# Nanobody side chains at the active-site surface of thioredoxin

Binding beside an exposed tryptophan and a stretch of open backbone poses two chemical problems at once. The flat indole ring has to be covered, while nearby peptide groups need hydrogen-bond partners to replace the water they lose. Thioredoxin, a small redox protein with a pair of active-site cysteines, presented such a surface to a 117-residue nanobody. None of these nanobodies was made or assayed, and all structures and binding effects are computational predictions.

Target sequence: MSDKIKHVTDASFEADVLQAQGPVLVDYWAEWCGPCKMIAPVLDDIAATYEGKLTVAKLNIDENQETPAKHGVRGIPTLMLFKNGNVEATKVGALSKSQLAAFLDAHL

Starting nanobody: QVQLVESGGGLVQAGDSLRLSCAASGRTELVITYGWFRQAPGKERERVASIEVADSRTDYADSVKGRFTISRDNAKRTLYLQMNTLKPEDTAVYYCAALDVNSRLYWGQGTQVTVSS

Co-folded model of the target and the binder:
């Protein structure tokens, strides 16, 4: 339900994430992953709160298998922050809004 | 750590039934969701079915609804996929998967299912 979330694919990842003009938080998720669905509203809130400071993106790992493999994603949800095309920080597991905000504030 | 071992694959005719099994071992008490996936040559892996441990809620890909059934036997620590009315397009390597409470994914080695017309 969020028009603030960018949906990225293996094909678009270079342009949308690695070559983005600002920081990008990528959520690696899957439909069968309950914890992934539980954090979806948290990501909607974060996208709104950090508008202008951060792009929030989602990559479905069932439909896009190359990018998770290249970045060593072994669990879901995984939240990976990219800055200037480089992995700045990674968090595995569901987070509360305050936990995710603290994570972002430490690295933005 | 969770180990998953699939069995029950083979060569069958279109219209036949086949039951796949997945034996789970290790820290299986930590698993929150099991799933069956498949990958045909040259195609991406796709989810076939999943089952939640807590409430046994199931979900299926549209392509298999009404034909395939996922189930579990907790006492035997075994996951099943009953595949009825098999079609040539069901030909794939089938994988068992688990997601644990620590967000870790585990995969089996796969079992080949081949459906001839």
């Amino acid at each position: 339900m969020s028009d603030k979330i960018k949906h990225v694919t293996d094909a678009s990842f270079e342009a949308d994430v690695l070559q983005a003009q600002g920081p990008v938080l990528v959520d690696y998720w899957a439909e069968w992953c309950g914890p992934c669905k539980m954090i979806a509203p948290v990501l909607d809130d974060i996208a709104a709160t950090y508008e202008g400071k951060l792009t929030v993106a989602k990559l479905n790992i069932d439909e896009n298998q190359e990018t998770p493999a290249k970045h060593g994603v072994r669990g879901i949800p995984t939240l990976m922050l990219f800055k200037n095309g480089n992995v700045e920080a990674t968090k595995v597991g569901a987070l509360s809004k305050s936990q995710l905000a603290a994570f972002l504030d430490a690295h933005l | 750590q969770v180990q998953l071992v699939e069995s029950g694959g083979g060569l069958v005719q279109a219209g036949d039934s086949l039951r796949l099994s997945c034996a789970a071992s290790g820290r299986t008490e930590l698993v929150i969701t099991y799933g069956w996936f498949r990958q045909a040559p040259g195609k991406e892996r796709e989810r076939v079915a999943s089952i939640e441990v807590a409430d046994s809620r199931t979900d299926y890909a549209d392509s298999v609804k009404g034909r395939f059934t996922i189930s579990r036997d907790n006492a035997k620590r075994t996951l099943y996929l009953q595949m009825n009315t098999l079609k040539p397009e069901d030909t794939a390597v089938y994988y068992c998967a688990a997601l644990d409470v620590n967000s870790r994914l585990y995969w089996g080695q796969g079992t080949q299912v081949t459906v001839s017309s």

Residues are numbered sequentially along each chain, not by an antibody scheme. Each candidate carried one or two swaps and was compared with the template, the best design up to that point.

In the starting model, the nanobody's T33, F37, R47, L99 and L105 lay against target W32. L99 also touched target C33, and nanobody I32 rested on target P35. In CDR3, S103 and L105 formed backbone hydrogen bonds with target I76 and R74, respectively. Framework R45 met target Q65, while framework E44 sat near the like charge of target D10.

## CDR3 along target W32, C33 and R74 to I76

The first candidate, L99F, was predicted to destabilize the complex severely. The leucine had packed against target W32 and C33, but with phenylalanine the model found no reliable binding arrangement. Both side chains are hydrophobic, so the likely difficulty was shape: a broad, rigid ring may not fit where a branched aliphatic group did.

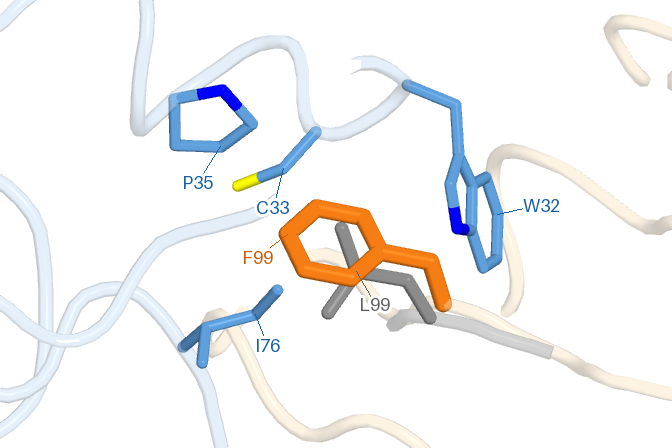
Nanobody swap L99F near target W32, C33, P35 and I76, with the old side chain in gray, the new one in orange and target residues in blue. Here and below, any dashes link polar atoms that lie close in one sampled model; some don't hold up in repeat predictions, and the text doesn't count them.

For L99G + S103G, the predicted effect was strongly negative, and no dependable pose emerged. The swaps removed both the leucine that covered target W32 and C33 and the serine hydroxyl that bonded to the backbone of target I76. Two glycines could also have loosened the loop, although the share of each swap could not be separated.

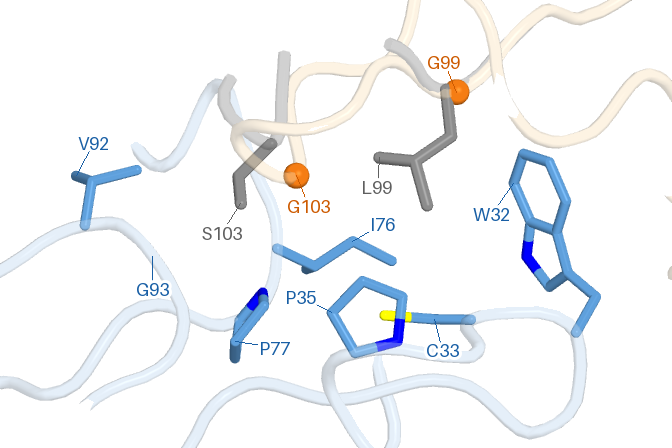
L99G + S103G, laid onto the template's pose, near target W32, C33, P35, I76 and P77.

V101I left predicted binding essentially unchanged. Neither valine nor isoleucine made steady contact with the target from this CDR3 position, so the added carbon apparently had nothing to pack against. The template kept its valine.

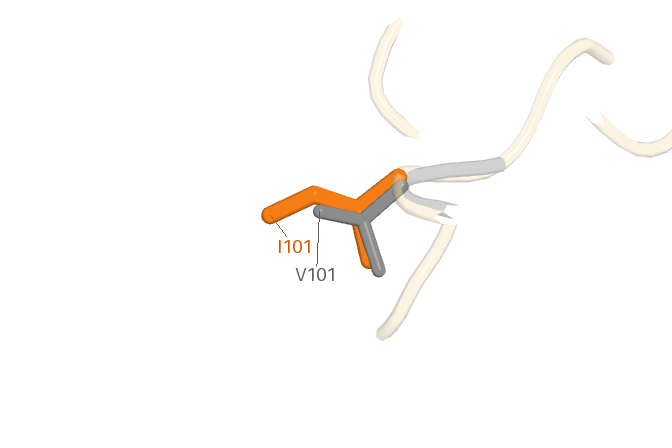
V101I, with no target residue close enough to be drawn.

The calculation heavily disfavored L105Y. Leucine had lain against target W32, G75 and I76 while its backbone bonded to target R74, whereas the tyrosine variant could not be placed with confidence. A longer aromatic side chain ending in a hydroxyl was probably a poor match for this largely nonpolar patch.

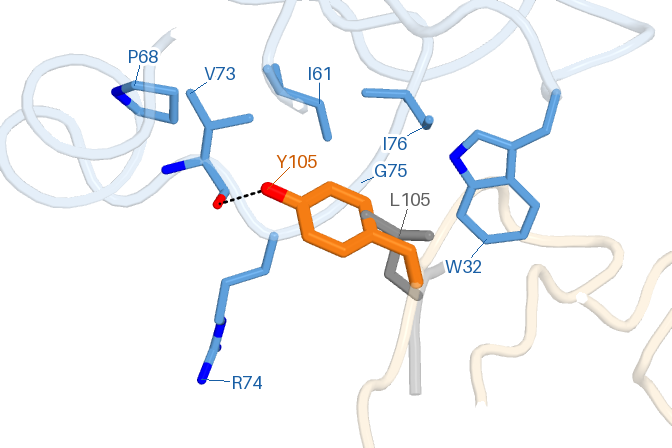
L105Y among target W32, I61, R74, G75 and I76.

E52N + S103R was much less likely to bind, by the model, and its pose was unresolved. E52, in CDR2, had made no steady target contact, while S103 had been hydrogen-bonded to target I76. Placing a long, charged arginine so close to the target backbone was the more plausible cause, but the pair did not establish this.

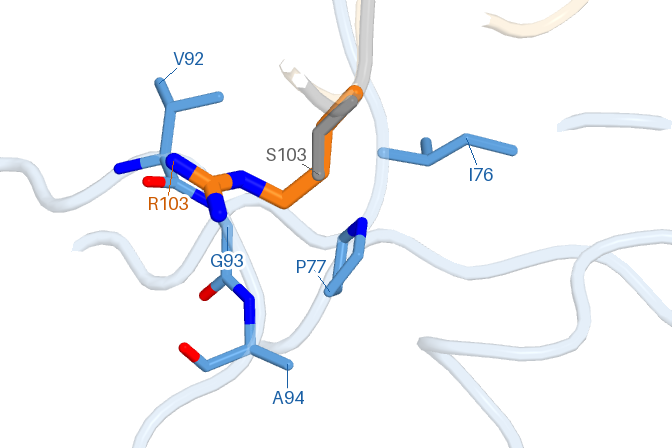
The S103R swap, laid onto the template's pose, beside target I76, P77, V92, G93 and A94.

S103N alone was computed to be highly unfavorable. The serine had engaged target I76 through both its backbone and its hydroxyl, and the asparagine variant had no well-defined pose. Because asparagine can also form hydrogen bonds, polarity seemed insufficient here. The position probably needed a small group with the reach of the serine hydroxyl.

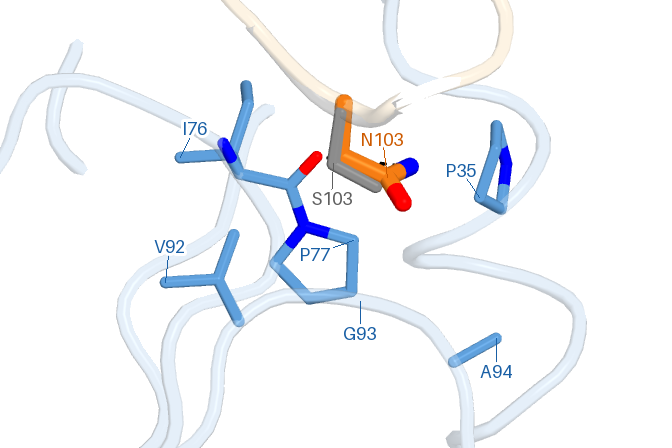
S103N near target P35, I76, P77, V92 and G93.

The predicted effect of L105F was negative, though milder than that of tyrosine. Phenylalanine kept the backbone bond to target R74 and the packing on G75 and I76. It gained contact with target I61 and the R74 residue but lost W32. This suggested that the ring could be accommodated only away from the tryptophan, and that its new contacts did not repay the loss.

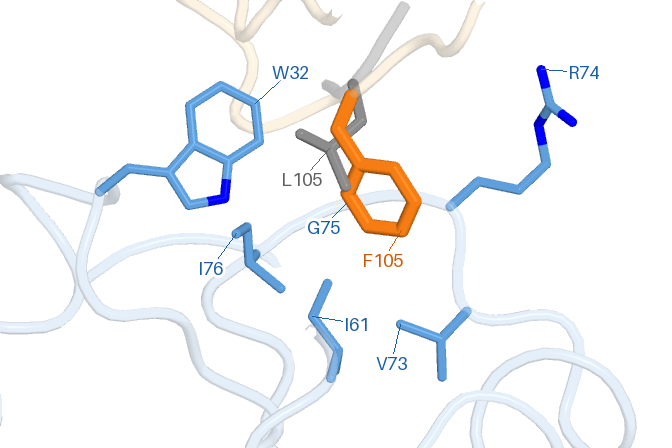
L105F beside target W32, I61, R74, G75 and I76.

D55S + L105I was predicted to stabilize the complex and became the template. Isoleucine retained the leucine's contacts with target W32, G75 and I76 and the backbone bond to R74, and nanobody S103 now also packed against target I76. Position 55, in CDR2, had no steady target contact before or after. Isoleucine branches nearer the backbone and may have helped hold the loop extended, but removal of the aspartate's charge could also have contributed.

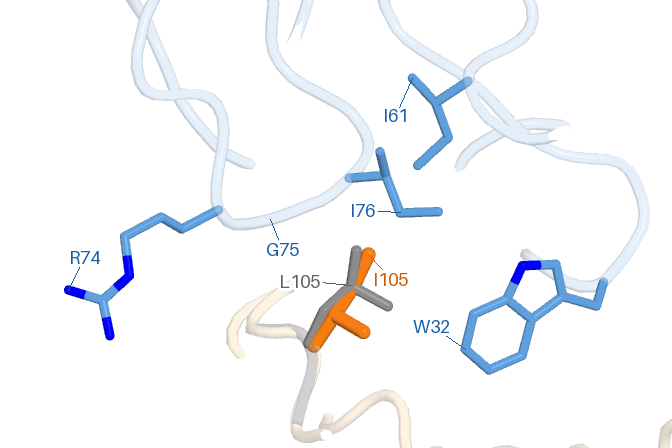
The L105I swap against target W32, I61, R74, G75 and I76.

R104K + I105V had a large negative predicted effect. Nanobody R104 had packed against target R74 despite their like charges, whereas lysine only grazed R74 and G75. Valine kept target W32, I76 and the backbone bond to R74 but no longer reached G75, and nanobody S103 lost its packing on I76. Both replacements were smaller, so thinner coverage of this target loop was a reasonable explanation, with neither swap singled out.

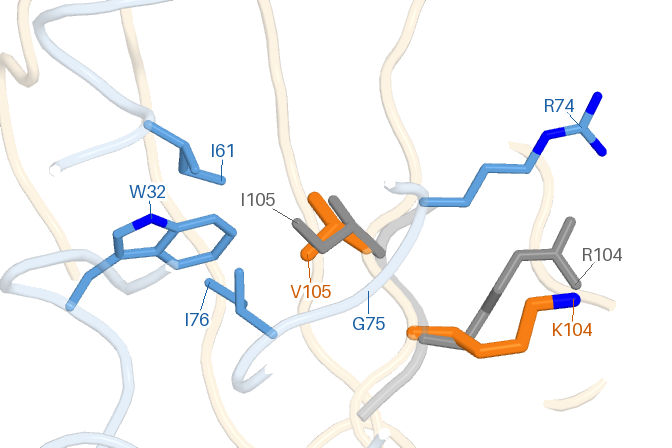
R104K + I105V alongside target W32, I61, R74, G75 and I76.

V101S was favored by the calculation and was carried into the template. Like valine, serine made no steady target contact, and the packing of nanobody S103 on target I76 disappeared. The contacts therefore did not explain the gain. A small polar residue may suit this loop position better than either valine or isoleucine.

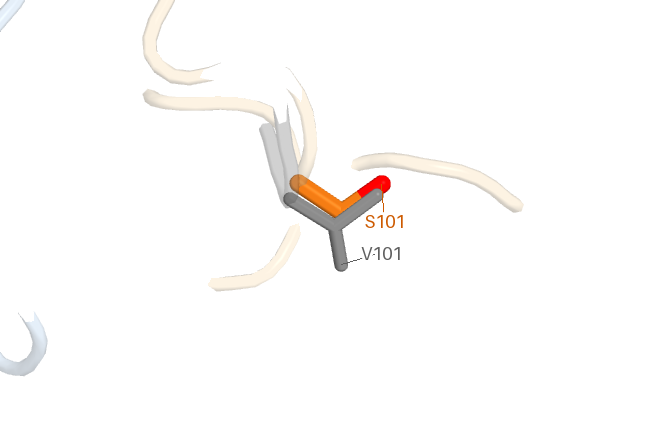
V101S, with no target residue near enough to appear.

L99M + S103L was predicted to destabilize the complex greatly, and no credible pose remained. Methionine replaced the branched group on target W32 and C33 with a flexible chain, while leucine at 103 added bulk and removed the hydroxyl that bonded to target I76. The outcome agreed with the earlier sensitivity of both positions but did not show whether methionine alone was tolerable.

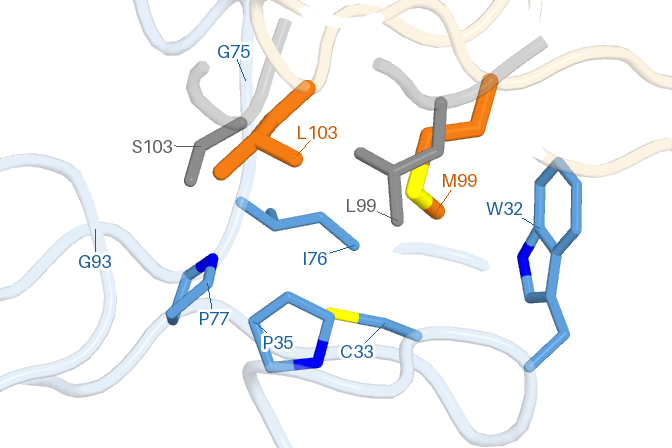
L99M + S103L near target W32, C33, P35, G75 and I76.

## CDR1 at target P35

With I32V, the nanobody was less likely to bind, by the model. Isoleucine had rested on target P35, and valine, one carbon shorter, made no steady target contact. The extra carbon appeared to supply the reach needed to meet the nonpolar proline ring.

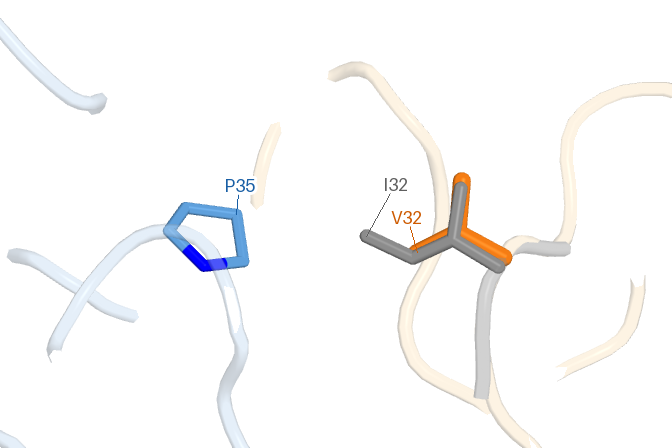
I32V next to target P35.

## CDR2 and CDR3 around target W32 and its neighbors

S50N + A97Q was computed to be favorable and became the template. Serine in CDR2 and alanine at the base of CDR3 had only brushed target W32. Asparagine and glutamine both packed against it, while nanobody T33 lost that contact. The longer side chains probably covered more of the indole, since flat amide groups can lie against an aromatic ring without adding much hydrophobic surface. Their separate contributions were not resolved.

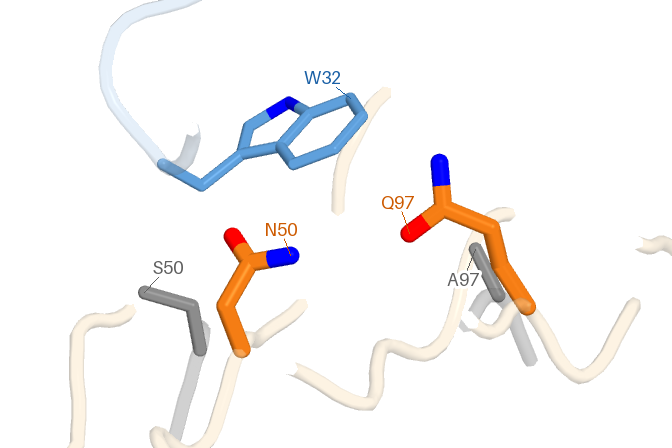
S50N + A97Q around target W32.

The calculation disfavored N50S + I105L, which restored two starting residues. Serine again made only glancing contact with target W32, and framework E44 lost its packing on target Q65. Leucine made the same contacts as isoleucine, including the backbone bond to target R74. The result was consistent with a benefit from N50, I105 or both, and the template retained both.

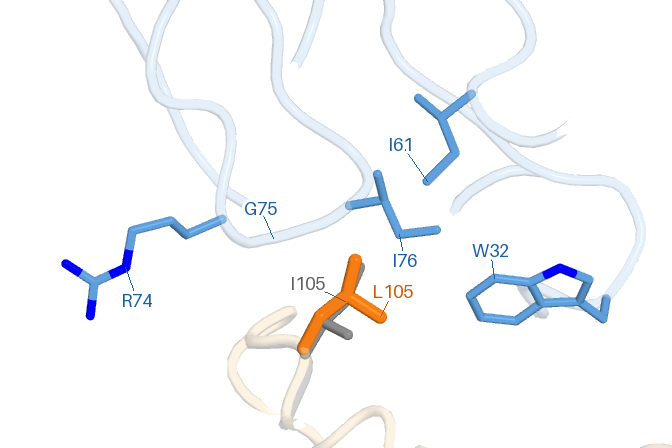
The I105L swap beside target W32, I61, R74, G75 and I76.

For L99S + N102W, the predicted effect was sharply negative, with no trustworthy placement on the target. Serine removed the hydrophobic cover on target W32 and C33. Tryptophan introduced a large ring where asparagine had just skimmed target V92. Lost packing, crowding or both could have been responsible.

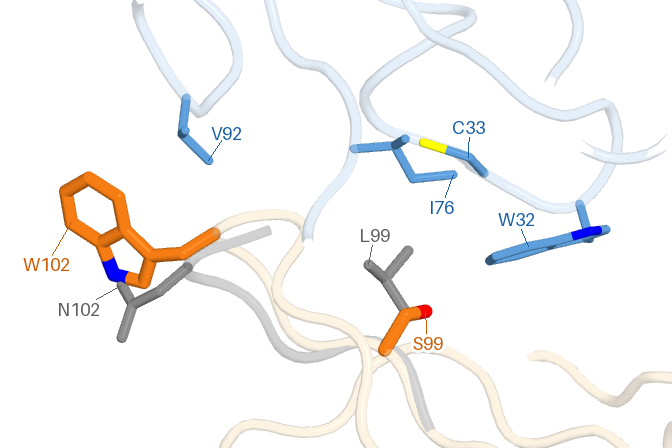
L99S + N102W, laid onto the template's pose, near target W32, C33, I76 and V92.

I105K made binding far less likely, by the model. Isoleucine had packed against target W32, G75 and I76, but the lysine variant did not settle into a reliable pose. In the template's arrangement, lysine would have put a positive charge on a nonpolar patch and near target R74, which probably accounted for the penalty.

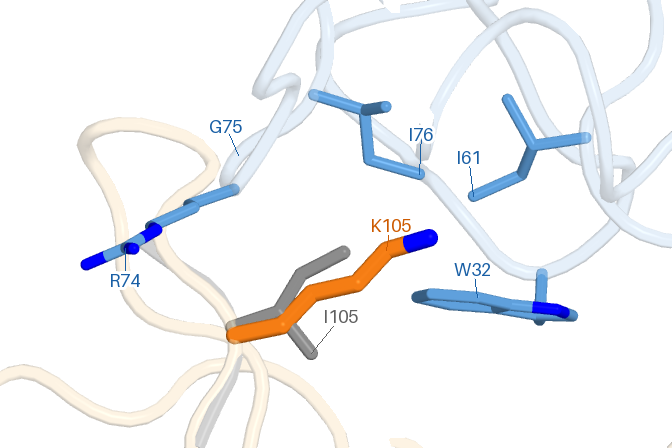
I105K, laid onto the template's pose, among target W32, I61, R74, G75 and I76.

## The resulting complex

The best design overall carried S50N + D55S + A97Q + V101S + L105I. Its interface was modelled with confidence, and it was predicted to bind much better than the starting nanobody.

Final nanobody: QVQLVESGGGLVQAGDSLRLSCAASGRTELVITYGWFRQAPGKERERVANIEVASSRTDYADSVKGRFTISRDNAKRTLYLQMNTLKPEDTAVYYCQALDSNSRIYWGQGTQVTVSS

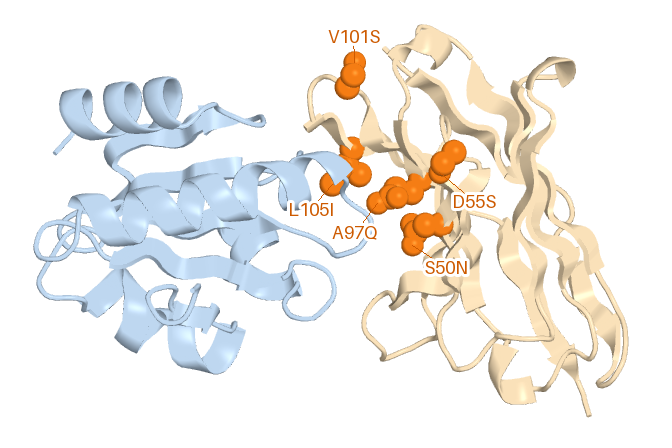
The whole final complex, with the target in pale blue, the nanobody in pale orange and side chains that differ from the start as orange spheres.

## What the predictions favor at this site

The predictions favored surrounding target W32, which in the final model met nanobody F37, N50, Q97, L99 and I105. Position 99 did best with leucine, and every candidate that replaced it fared much worse, although only phenylalanine was tested alone. Position 105 suited a medium-sized, branched aliphatic residue, with isoleucine in the best design. Amides at 50 and 97 were favored as a pair, and isoleucine at 32 was preferred to valine for reaching target P35.

The target's R74 to I76 segment called for backbone pairing with nanobody residues 103 and 105, supported by the small hydroxyl of S103. Away from direct contact, serine was favored at 101. Like charges remained between nanobody E44 and target D10 and between nanobody R57 and target K37, and their cost was untested.

By these calculations, a binder for this site should keep closely fitted aliphatic groups on the tryptophan and a serine against the backbone of target I76. It should avoid aromatic rings at 99 and 105, a positive charge at 105, larger residues at 103, and shortening the side chain at 32 or those at 104 and 105 together.